Nanobody substitutions against a schistosome SCP domain-containing protein

The target is an SCP domain-containing protein from Schistosomatidae.

Target sequence: MHKVIFTSCLILQLVVLHGNAQETEETKTILEFHNTVRKAALAGKIPNQPKAKVMPPLTWNEKLAEIAQKHVDKCVLESGKMEDLYVKRYESVGQGVAEHISIQKLLETWYEEHKDYKFDTNECPKECGNYKQMVWATTKEIGCGTKLCGEKQMVVCNYGPGADDGKPYEKAGDSGEAGEE

Starting nanobody sequence: EVQLLESGGGEVQPGGSLRLSCAASGFTVGSNPMSWYRQAPGKQREWVSTIFSDGTTDYAESVKGRFTISRDNAKNTLYLQMSSLRAEDTAVYYCAKLGGFYSSPSMFTLKAAYWGQGTLVTVKP

This is the structural model for those sequences.
């Protein structure tokens, strides 16, 4: 009786700690992943992609995140039609919706699209929209929601401004352009 | 050519009602997401409401419960029924045709692609 009760309490505490840290740890993971990729673009360290001239870090926006969380709570793998309340501050909003076994793997899948993206022609033989949004230089804010939907983690991220159908950033120049917009 | 023409603005007392109209041409209102935006003097334009192609609607929190977006597909017209109006609702109201595209199956961008000239709503102090 003593060992069984103690073991059950310890297991419950560990599950609660991991489960209830979602908003602080997972939002930090998502934001830091984006800003790590953006810093890599600025440094010219994304394989086979040019160095970015300007690539500011994203900041978290709680309204974008609130809208994203309301959508992800539905556990549907499709873009929201009614969850763009914040959209018009920027007159465009990008929304990414995906699921995977973990948040980290989901973000890596989005990043790995860089392997297919042909920057100079703006062509992609497969899918590159999530990578292009990650490194969209004029995007200023991000807000995401996450939920465990069955056995998979689902993520919805809203971006303001959203990516367009063009190239995600200007290439760094050889001279005189460093440090200018 | 896409054209959007707003009407129905005017002066109103607090607590009053107005109905805005947006006559559209060059496309079918019922087949496109349509939105209302507003811009108060000295402020950024802000989203008010959207009606999507399937007829679902969404509203900014500041107007939810007071404003109703609707459309009449036979007249190719978008509407905004405004009630319980407040001083902070004073703005130029614009209708917009939304456009969206998927840059990948999991990545969608929604934007206001075409705009009308606007109609002024003034709620007296």
């Amino acid at each position: 009786m003593h060992k069984v009760i103690f073991t059950s309490c310890l297991i419950l505490q560990l599950v609660v700690l991991h489960g209830n840290a979602q908003e602080t740890e997972e939002t930090k993971t998502i934001l830091e992943f984006h800003n790590t990729v953006r810093k890599a673009a600025l440094a010219g360290k994304i394989p086979n992609q040019p160095k970015a001239k300007v690539m500011p870090p994203l900041t978290w926006n709680e309204k974008l995140a609130e809208i994203a969380q309301k959508h992800v709570d539905k556990c549907v793998l499709e873009s929201g039609k009614m969850e763009d309340l914040y959209v018009k501050r920027y007159e465009s909003v990008g929304q990414g919706v995906a699921e995977h076994i973990s948040i980290q793997k989901l973000l890596e899948t989005w990043y790995e699209e860089h392997k297919d993206y042909k920057f100079d022609t703006n062509e992609c033989p497969k899918e590159c929209g999530n990578y292009k949004q990650m490194v969209w230089a004029t995007t200023k804010e991000i807000g995401c929601g996450t939920k465990l939907c069955g056995e998979k983690q689902m993520v919805v991220c809203n971006y303001g401004p959203g990516a367009d159908d063009g190239k995600p950033y200007e290439k760094a120049g050889d001279s005189g352009e460093a440090g200018e917009e | 050519e896409v054209q959007l023409l707003e009407s129905g603005g005017g002066e109103v007392q607090p607590g009053g009602s107005l109905r805005l109209s947006c006559a559209a041409s060059g496309f079918t209102v019922g087949s496109n997401p349509m939105s209302w935006y507003r811009q108060a003097p000295g402020k950024q334009r802000e989203w008010v409401s959207t009606i999507f192609s399937d007829g679902t609607t969404d509203y900014a929190e500041s107007v939810k419960g007071r404003f109703t977006i609707s459309r009449d597909n036979a007249k190719n017209t978008l509407y905004l029924q405004m009630s319980s109006l407040r001083a902070e609702d004073t703005a130029v109201y614009y209708c917009a045709k939304l456009g969206g595209f998927y840059s990948s199956p999991s990545m969608f961008t929604l934007k206001a692609a075409y705009w009308g000239q606007g109609t002024l709503v003034t709620v007296k102090p």

All structures and binding effects described here are computed predictions, not experimental measurements.

1. The starting nanobody is the first incumbent, and S104I+F108R changes its CDR3 loop. Ser104 rests against target Glu127, while Phe108 touches target Ser79 and shares a backbone hydrogen bond with Gln95. Following S104I+F108R, predicted binding is reduced. The variant cannot be placed reliably on the target, and neither substitution can be blamed separately.

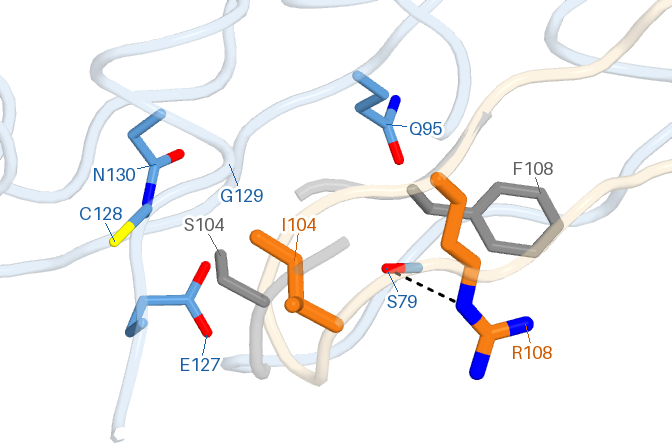
S104I+F108R near target Ser79, Gln95 and Glu127, with old side chains in gray, new ones in orange and target residues in blue. In every panel, a dashed line is a polar contact in that particular model; the discussion ignores those that don't recur across predictions.

2. L110N replaces CDR3 Leu110, whose backbone hydrogen-bonds to that of target Val93. The variant is predicted to perform worse than the incumbent. Its binding geometry is uncertain, but polar asparagine may support pairing with this target strand less well than leucine does.

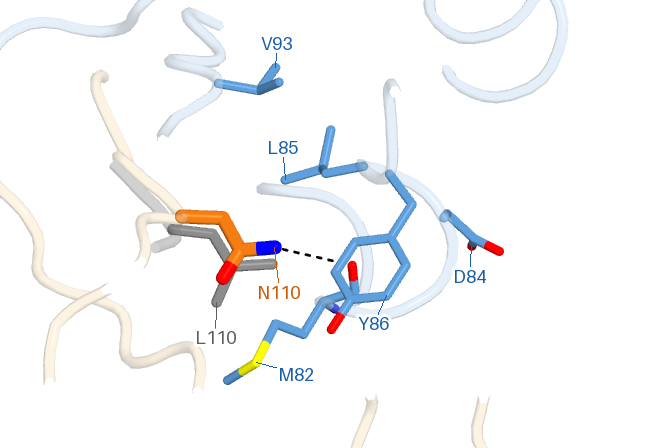
L110N with target Met82, Leu85, Tyr86 and Val93.

3. T109Y alters CDR3 Thr109, which touches target Gly162 and hydrogen-bonds to the backbone of Ala163. Taken on its own, T109Y appears to disfavor modelled binding. No dependable arrangement emerges; perhaps an aromatic ring is too bulky so close to the target's main chain.

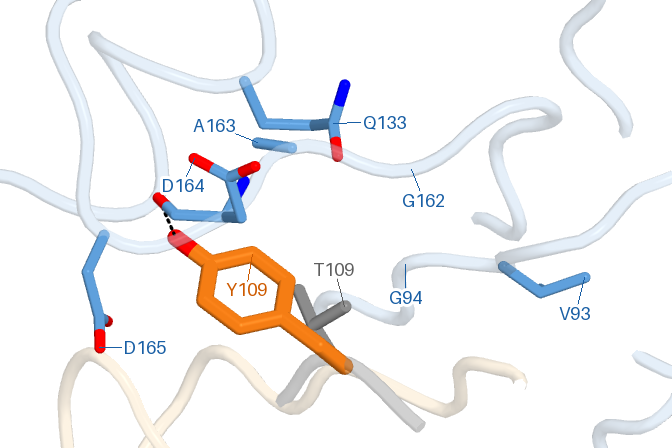
T109Y with target Val93, Gly162 and Ala163.

4. S104T adds a methyl group to binder Ser104, beside target Glu127. The prediction is that this leaves the nanobody binding less tightly. The new contacts are unclear, but since threonine keeps the hydroxyl, its extra bulk is a plausible cause.

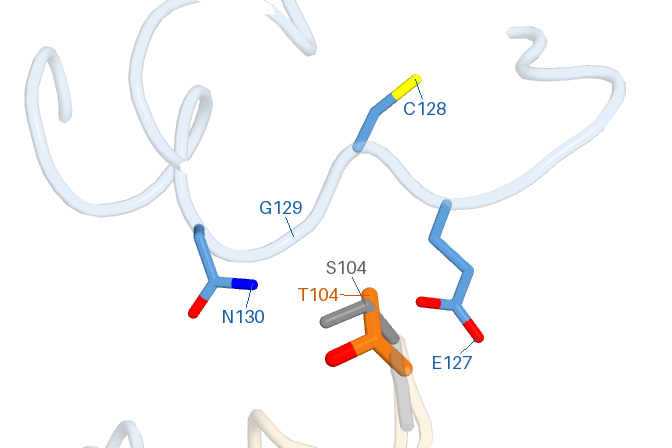
S104T with target Glu127, Gly129 and Asn130.

5. S104N exchanges the same serine, still against target Glu127, for an amide-bearing residue. Following S104N, computed binding is reduced. The complex is poorly defined, though the result suggests that polarity alone does not satisfy this position.

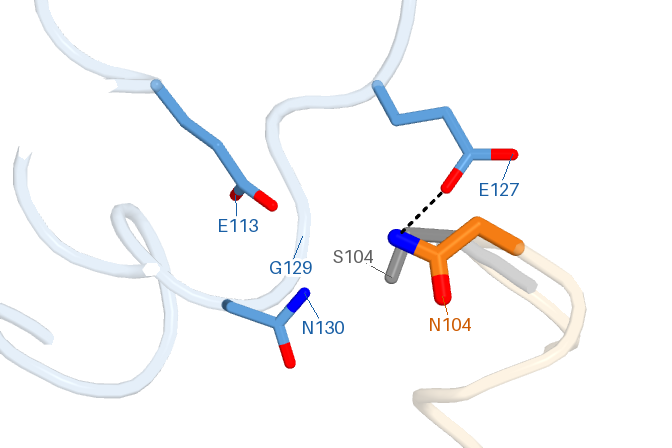
S104N with target Glu113, Glu127 and Asn130.

6. T109I removes the hydroxyl of binder Thr109, the residue that meets target Gly162 and hydrogen-bonds to Ala163. Against the target, this variant is predicted to perform better, and it becomes the incumbent. Ile109 lies against target Ala163, and binder Met107 gains contact with target Asn130. The hydrogen bond seems dispensable: a nonpolar, beta-branched side chain may fit where tyrosine does not.

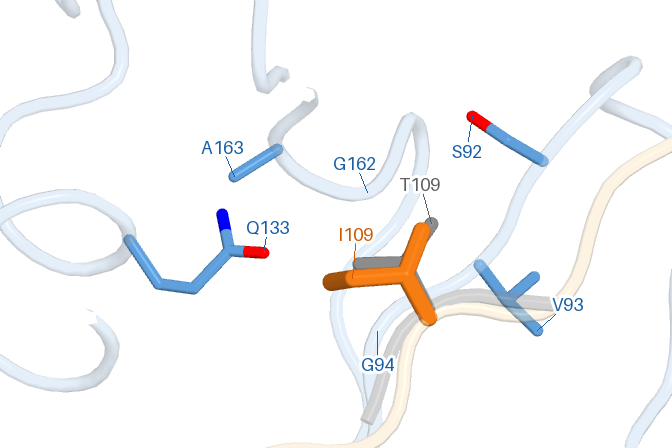
T109I with target Val93, Gly162 and Ala163.

7. L98M+S104H changes two CDR3 residues. In the incumbent, Leu98 touches target Val87, and Ser104 both meets target Glu127 and hydrogen-bonds to Asn130. Taken as a pair, the substitutions appear to disfavor predicted binding. No trustworthy placement results. Histidine's size fits the earlier trouble at position 104, but the methionine could also contribute.

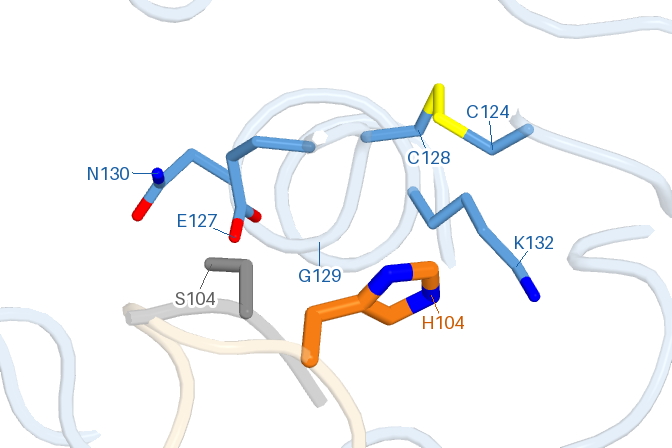
S104H with target Glu127, Asn130 and Lys132.

8. M107S shortens CDR3 Met107, which nestles between target strand residues Gly94, Gln95, Gly96 and Tyr159 and helix residues Gly129, Asn130 and Gln133. M107S is expected to leave the nanobody binding far less tightly. Its contacts cannot be assigned, but serine is probably too short and polar to fill this space.

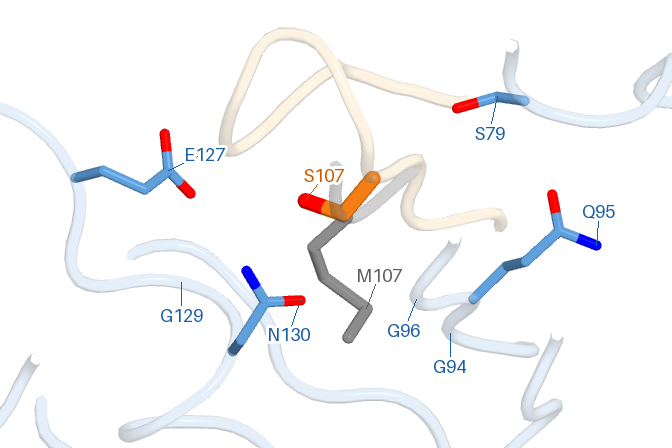
M107S with target Gly94, Gln95, Gly96, Gly129 and Asn130.

9. S104P puts proline in place of binder Ser104, the partner of target Glu127 and Asn130. Following S104P, predicted binding is sharply reduced. No reliable structure shows why, but proline lacks both the hydroxyl and the backbone NH, and its ring may distort the loop.

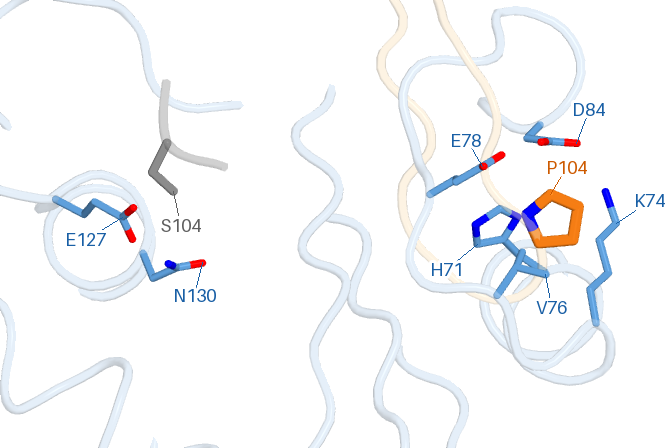
S104P, with the variant laid onto the earlier design's pose, alongside target Glu78, Glu127 and Asn130.

10. S106L enlarges CDR3 Ser106, which pairs backbone to backbone with target Val97 and hydrogen-bonds to Asn130. The variant is predicted to perform on par with the incumbent and is not carried forward. Leu106 keeps the pairing, touches target Leu77, Glu78 and Val97, and makes a backbone hydrogen bond to Ser79; binder Ser104 also gains a bond to the backbone of target Gly129. However, position 106 gives up its Asn130 bond, and binder Met107 loses contact with target Gly94, Gly129 and Tyr159. Gains and losses plausibly cancel.

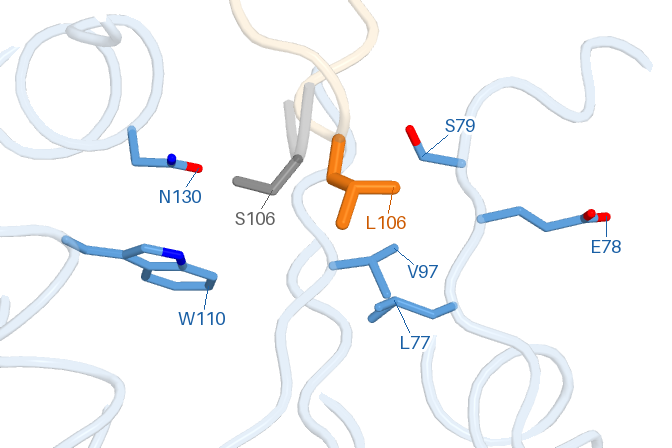
S106L with target Leu77, Glu78, Ser79 and Val97.

11. M107F substitutes an aromatic ring for binder Met107, between the target's strands and helix. Taken on its own, M107F appears to strongly disfavor modelled binding. The variant's position is unresolved. Read alongside the serine result, this suggests that the site needs a side chain that is long but also slender and flexible.

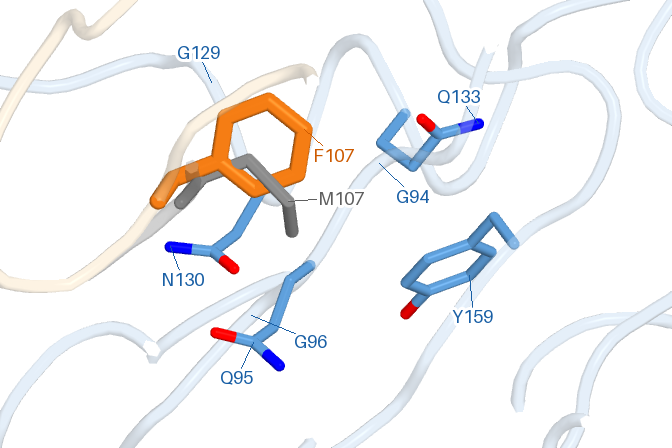
M107F with target Gly94, Gly129, Gln133 and Tyr159.

12. F101H replaces CDR3 Phe101, which only grazes target Asp164 in the incumbent. F101H is expected to leave the nanobody binding about as tightly, so phenylalanine stays. His101 hydrogen-bonds to target Asp165, a gain that may merely repay the cost of displacing water from these polar groups.

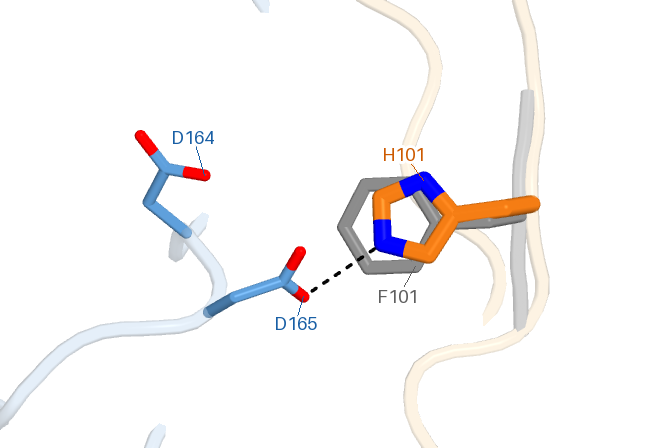
F101H with target Asp164 and Asp165.

13. I109Y+K111Y introduces two tyrosines into CDR3. Ile109 contacts target Ala163, while Lys111 lies along target Ser92 and forms a salt bridge with Asp164. Following this step, computed binding is greatly reduced. No credible complex emerges. Tyrosine at 109 is already unfavorable in step 3, and removing the lysine's charge may add to the damage, though that effect is not isolated.

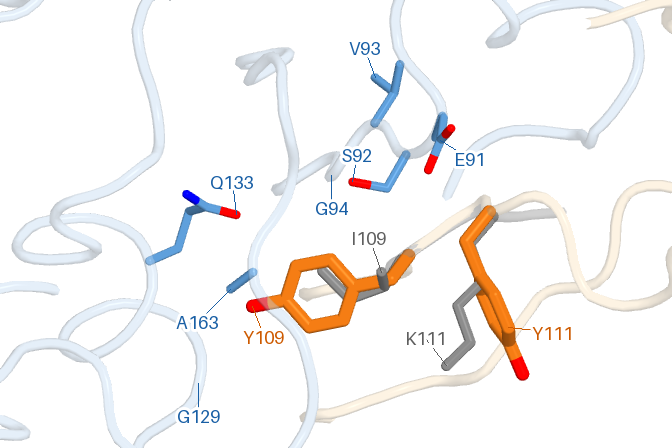
I109Y+K111Y with target Glu91, Ser92, Val93 and Ala163.

14. P105S+M107I changes CDR3 Pro105, which leans on target Glu127, and Met107, which spans the target's strands and helix. The variant is predicted to perform worse than the incumbent. Ser105 hydrogen-bonds to target Glu127, and binder Ile109 picks up target Gly162, but Ile107 reaches only target Gly129 and Asn130. Binder Ser106 also loses its backbone pairing with target Val97. The lost strand contacts probably outweigh the gains, although either substitution could contribute.

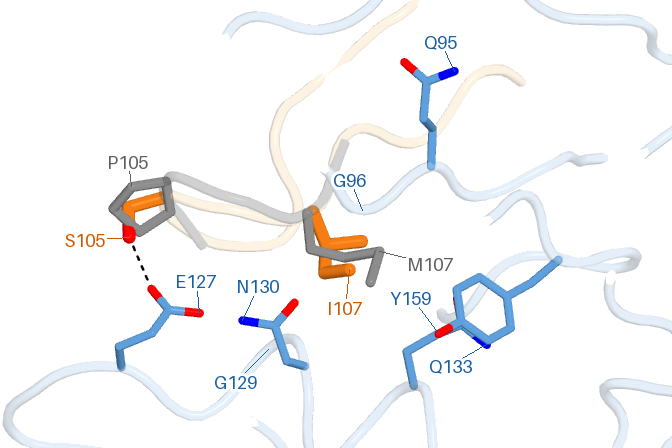
P105S+M107I with target Gln95, Glu127, Gly129 and Asn130.

15. P33L+S103L alters CDR1 Pro33, which touches target Met82, and CDR3 Ser103, which scarcely reaches target Gly129. Taken together, the substitutions appear to favor predicted binding, and both join T109I in the incumbent. Leu33 contacts target Met82 and Glu83, Leu103 settles against target Gly129, and binder Tyr102 gains a hydrogen bond to target Ser79. The larger nonpolar side chains may cover more surface, but neither can be credited alone.

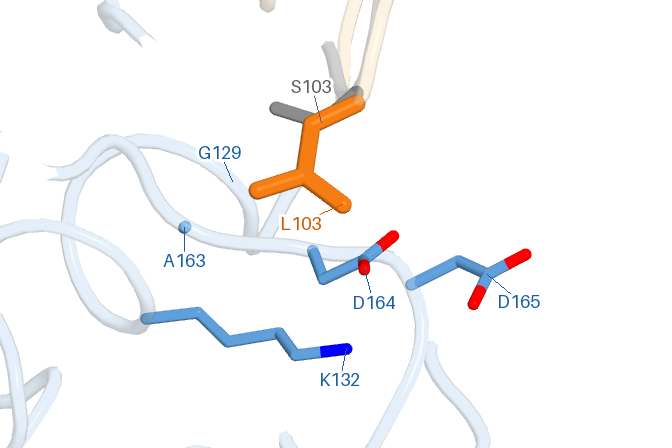
S103L with target Gly129, Lys132 and Asp164.

16. S53Y replaces CDR2 Ser53, a hydrogen-bond partner of target Glu83. The prediction is that S53Y leaves the nanobody binding much less tightly. Tyr53 finds no consistent contact with the target, and the bond from binder Tyr102 to target Ser79 disappears. Tyrosine probably holds its hydroxyl too far out to replace serine's, and its bulk may shift the interface.

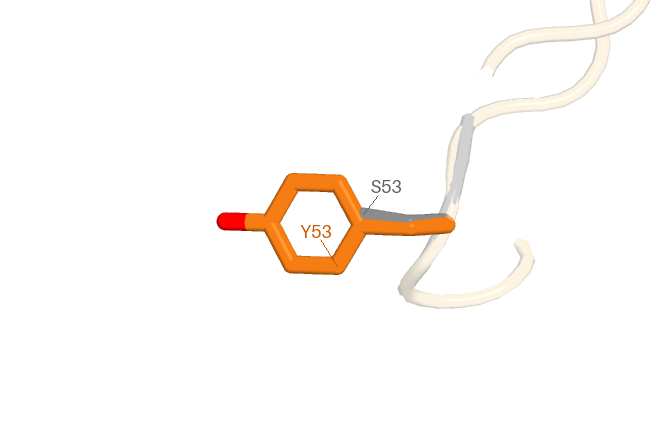
S53Y, with the old binder laid onto the new pose and no target residue near enough to draw.

17. L98W enlarges CDR3 Leu98, which now lies against target Tyr86. Following L98W, predicted binding is greatly enhanced, and the variant becomes the incumbent. Trp98 contacts both Tyr86 and Glu91 of the target. Binder Leu33 and Thr50 also close against Tyr86, although Leu33 leaves target Met82. The broad indole ring likely fills space that leucine cannot and helps enclose the target's tyrosine.

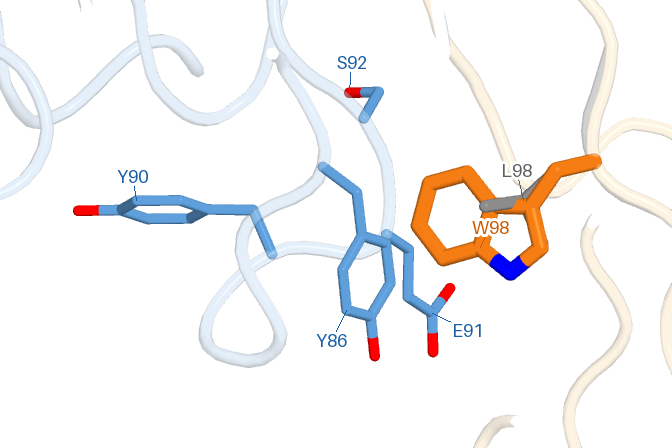
L98W with target Tyr86, Tyr90, Glu91 and Ser92.

The best design of the series carries P33L+L98W+S103L+T109I. It is predicted to bind far better than the starting nanobody, and its interface is modelled with confidence.

Final nanobody sequence: EVQLLESGGGEVQPGGSLRLSCAASGFTVGSNLMSWYRQAPGKQREWVSTIFSDGTTDYAESVKGRFTISRDNAKNTLYLQMSSLRAEDTAVYYCAKWGGFYLSPSMFILKAAYWGQGTLVTVKP

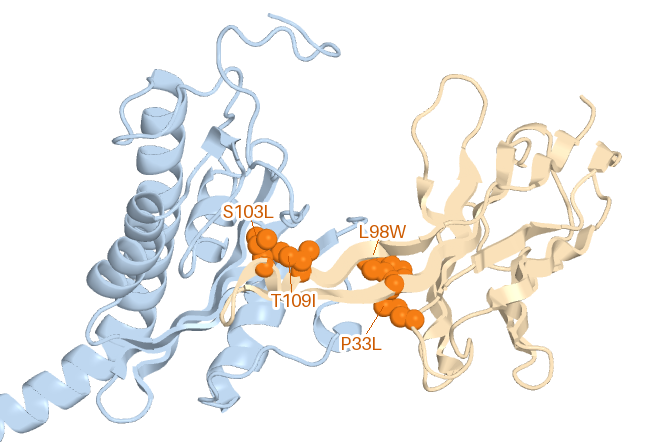
The whole final complex, with the target in pale blue, the binder in pale orange and the side chains of P33L+L98W+S103L+T109I as orange spheres.

Against this target, the predictions favor a CDR3 that pairs with the target's backbone: binder Ser106, Phe108, Leu110 and Ala112 bond to target Val97, Gln95, Val93 and Glu91, respectively. In and beside this stretch, they prefer a small serine at 104, a flexible methionine at 107, a branched aliphatic residue at 109 and a nonpolar leucine at 110.

Around target Tyr86, they favor a broad aromatic at binder position 98, and they prefer leucines at 33 and 103, tested only as a pair. Polar partners complete the modelled interface: binder Ser53 hydrogen-bonds to target Glu83, while binder Arg45, Asp58 and Lys111 form salt bridges with target Glu91, Lys88 and Asp164, none of these bridges being tested alone.

Histidine at binder position 101 and leucine at 106 are tolerated without predicted gain. The predictions argue against larger residues or proline at 104, serine or phenylalanine at 107, asparagine at 110 and tyrosine at 53 or 109, and they suggest caution with any change that gives up backbone pairing for new side-chain contacts.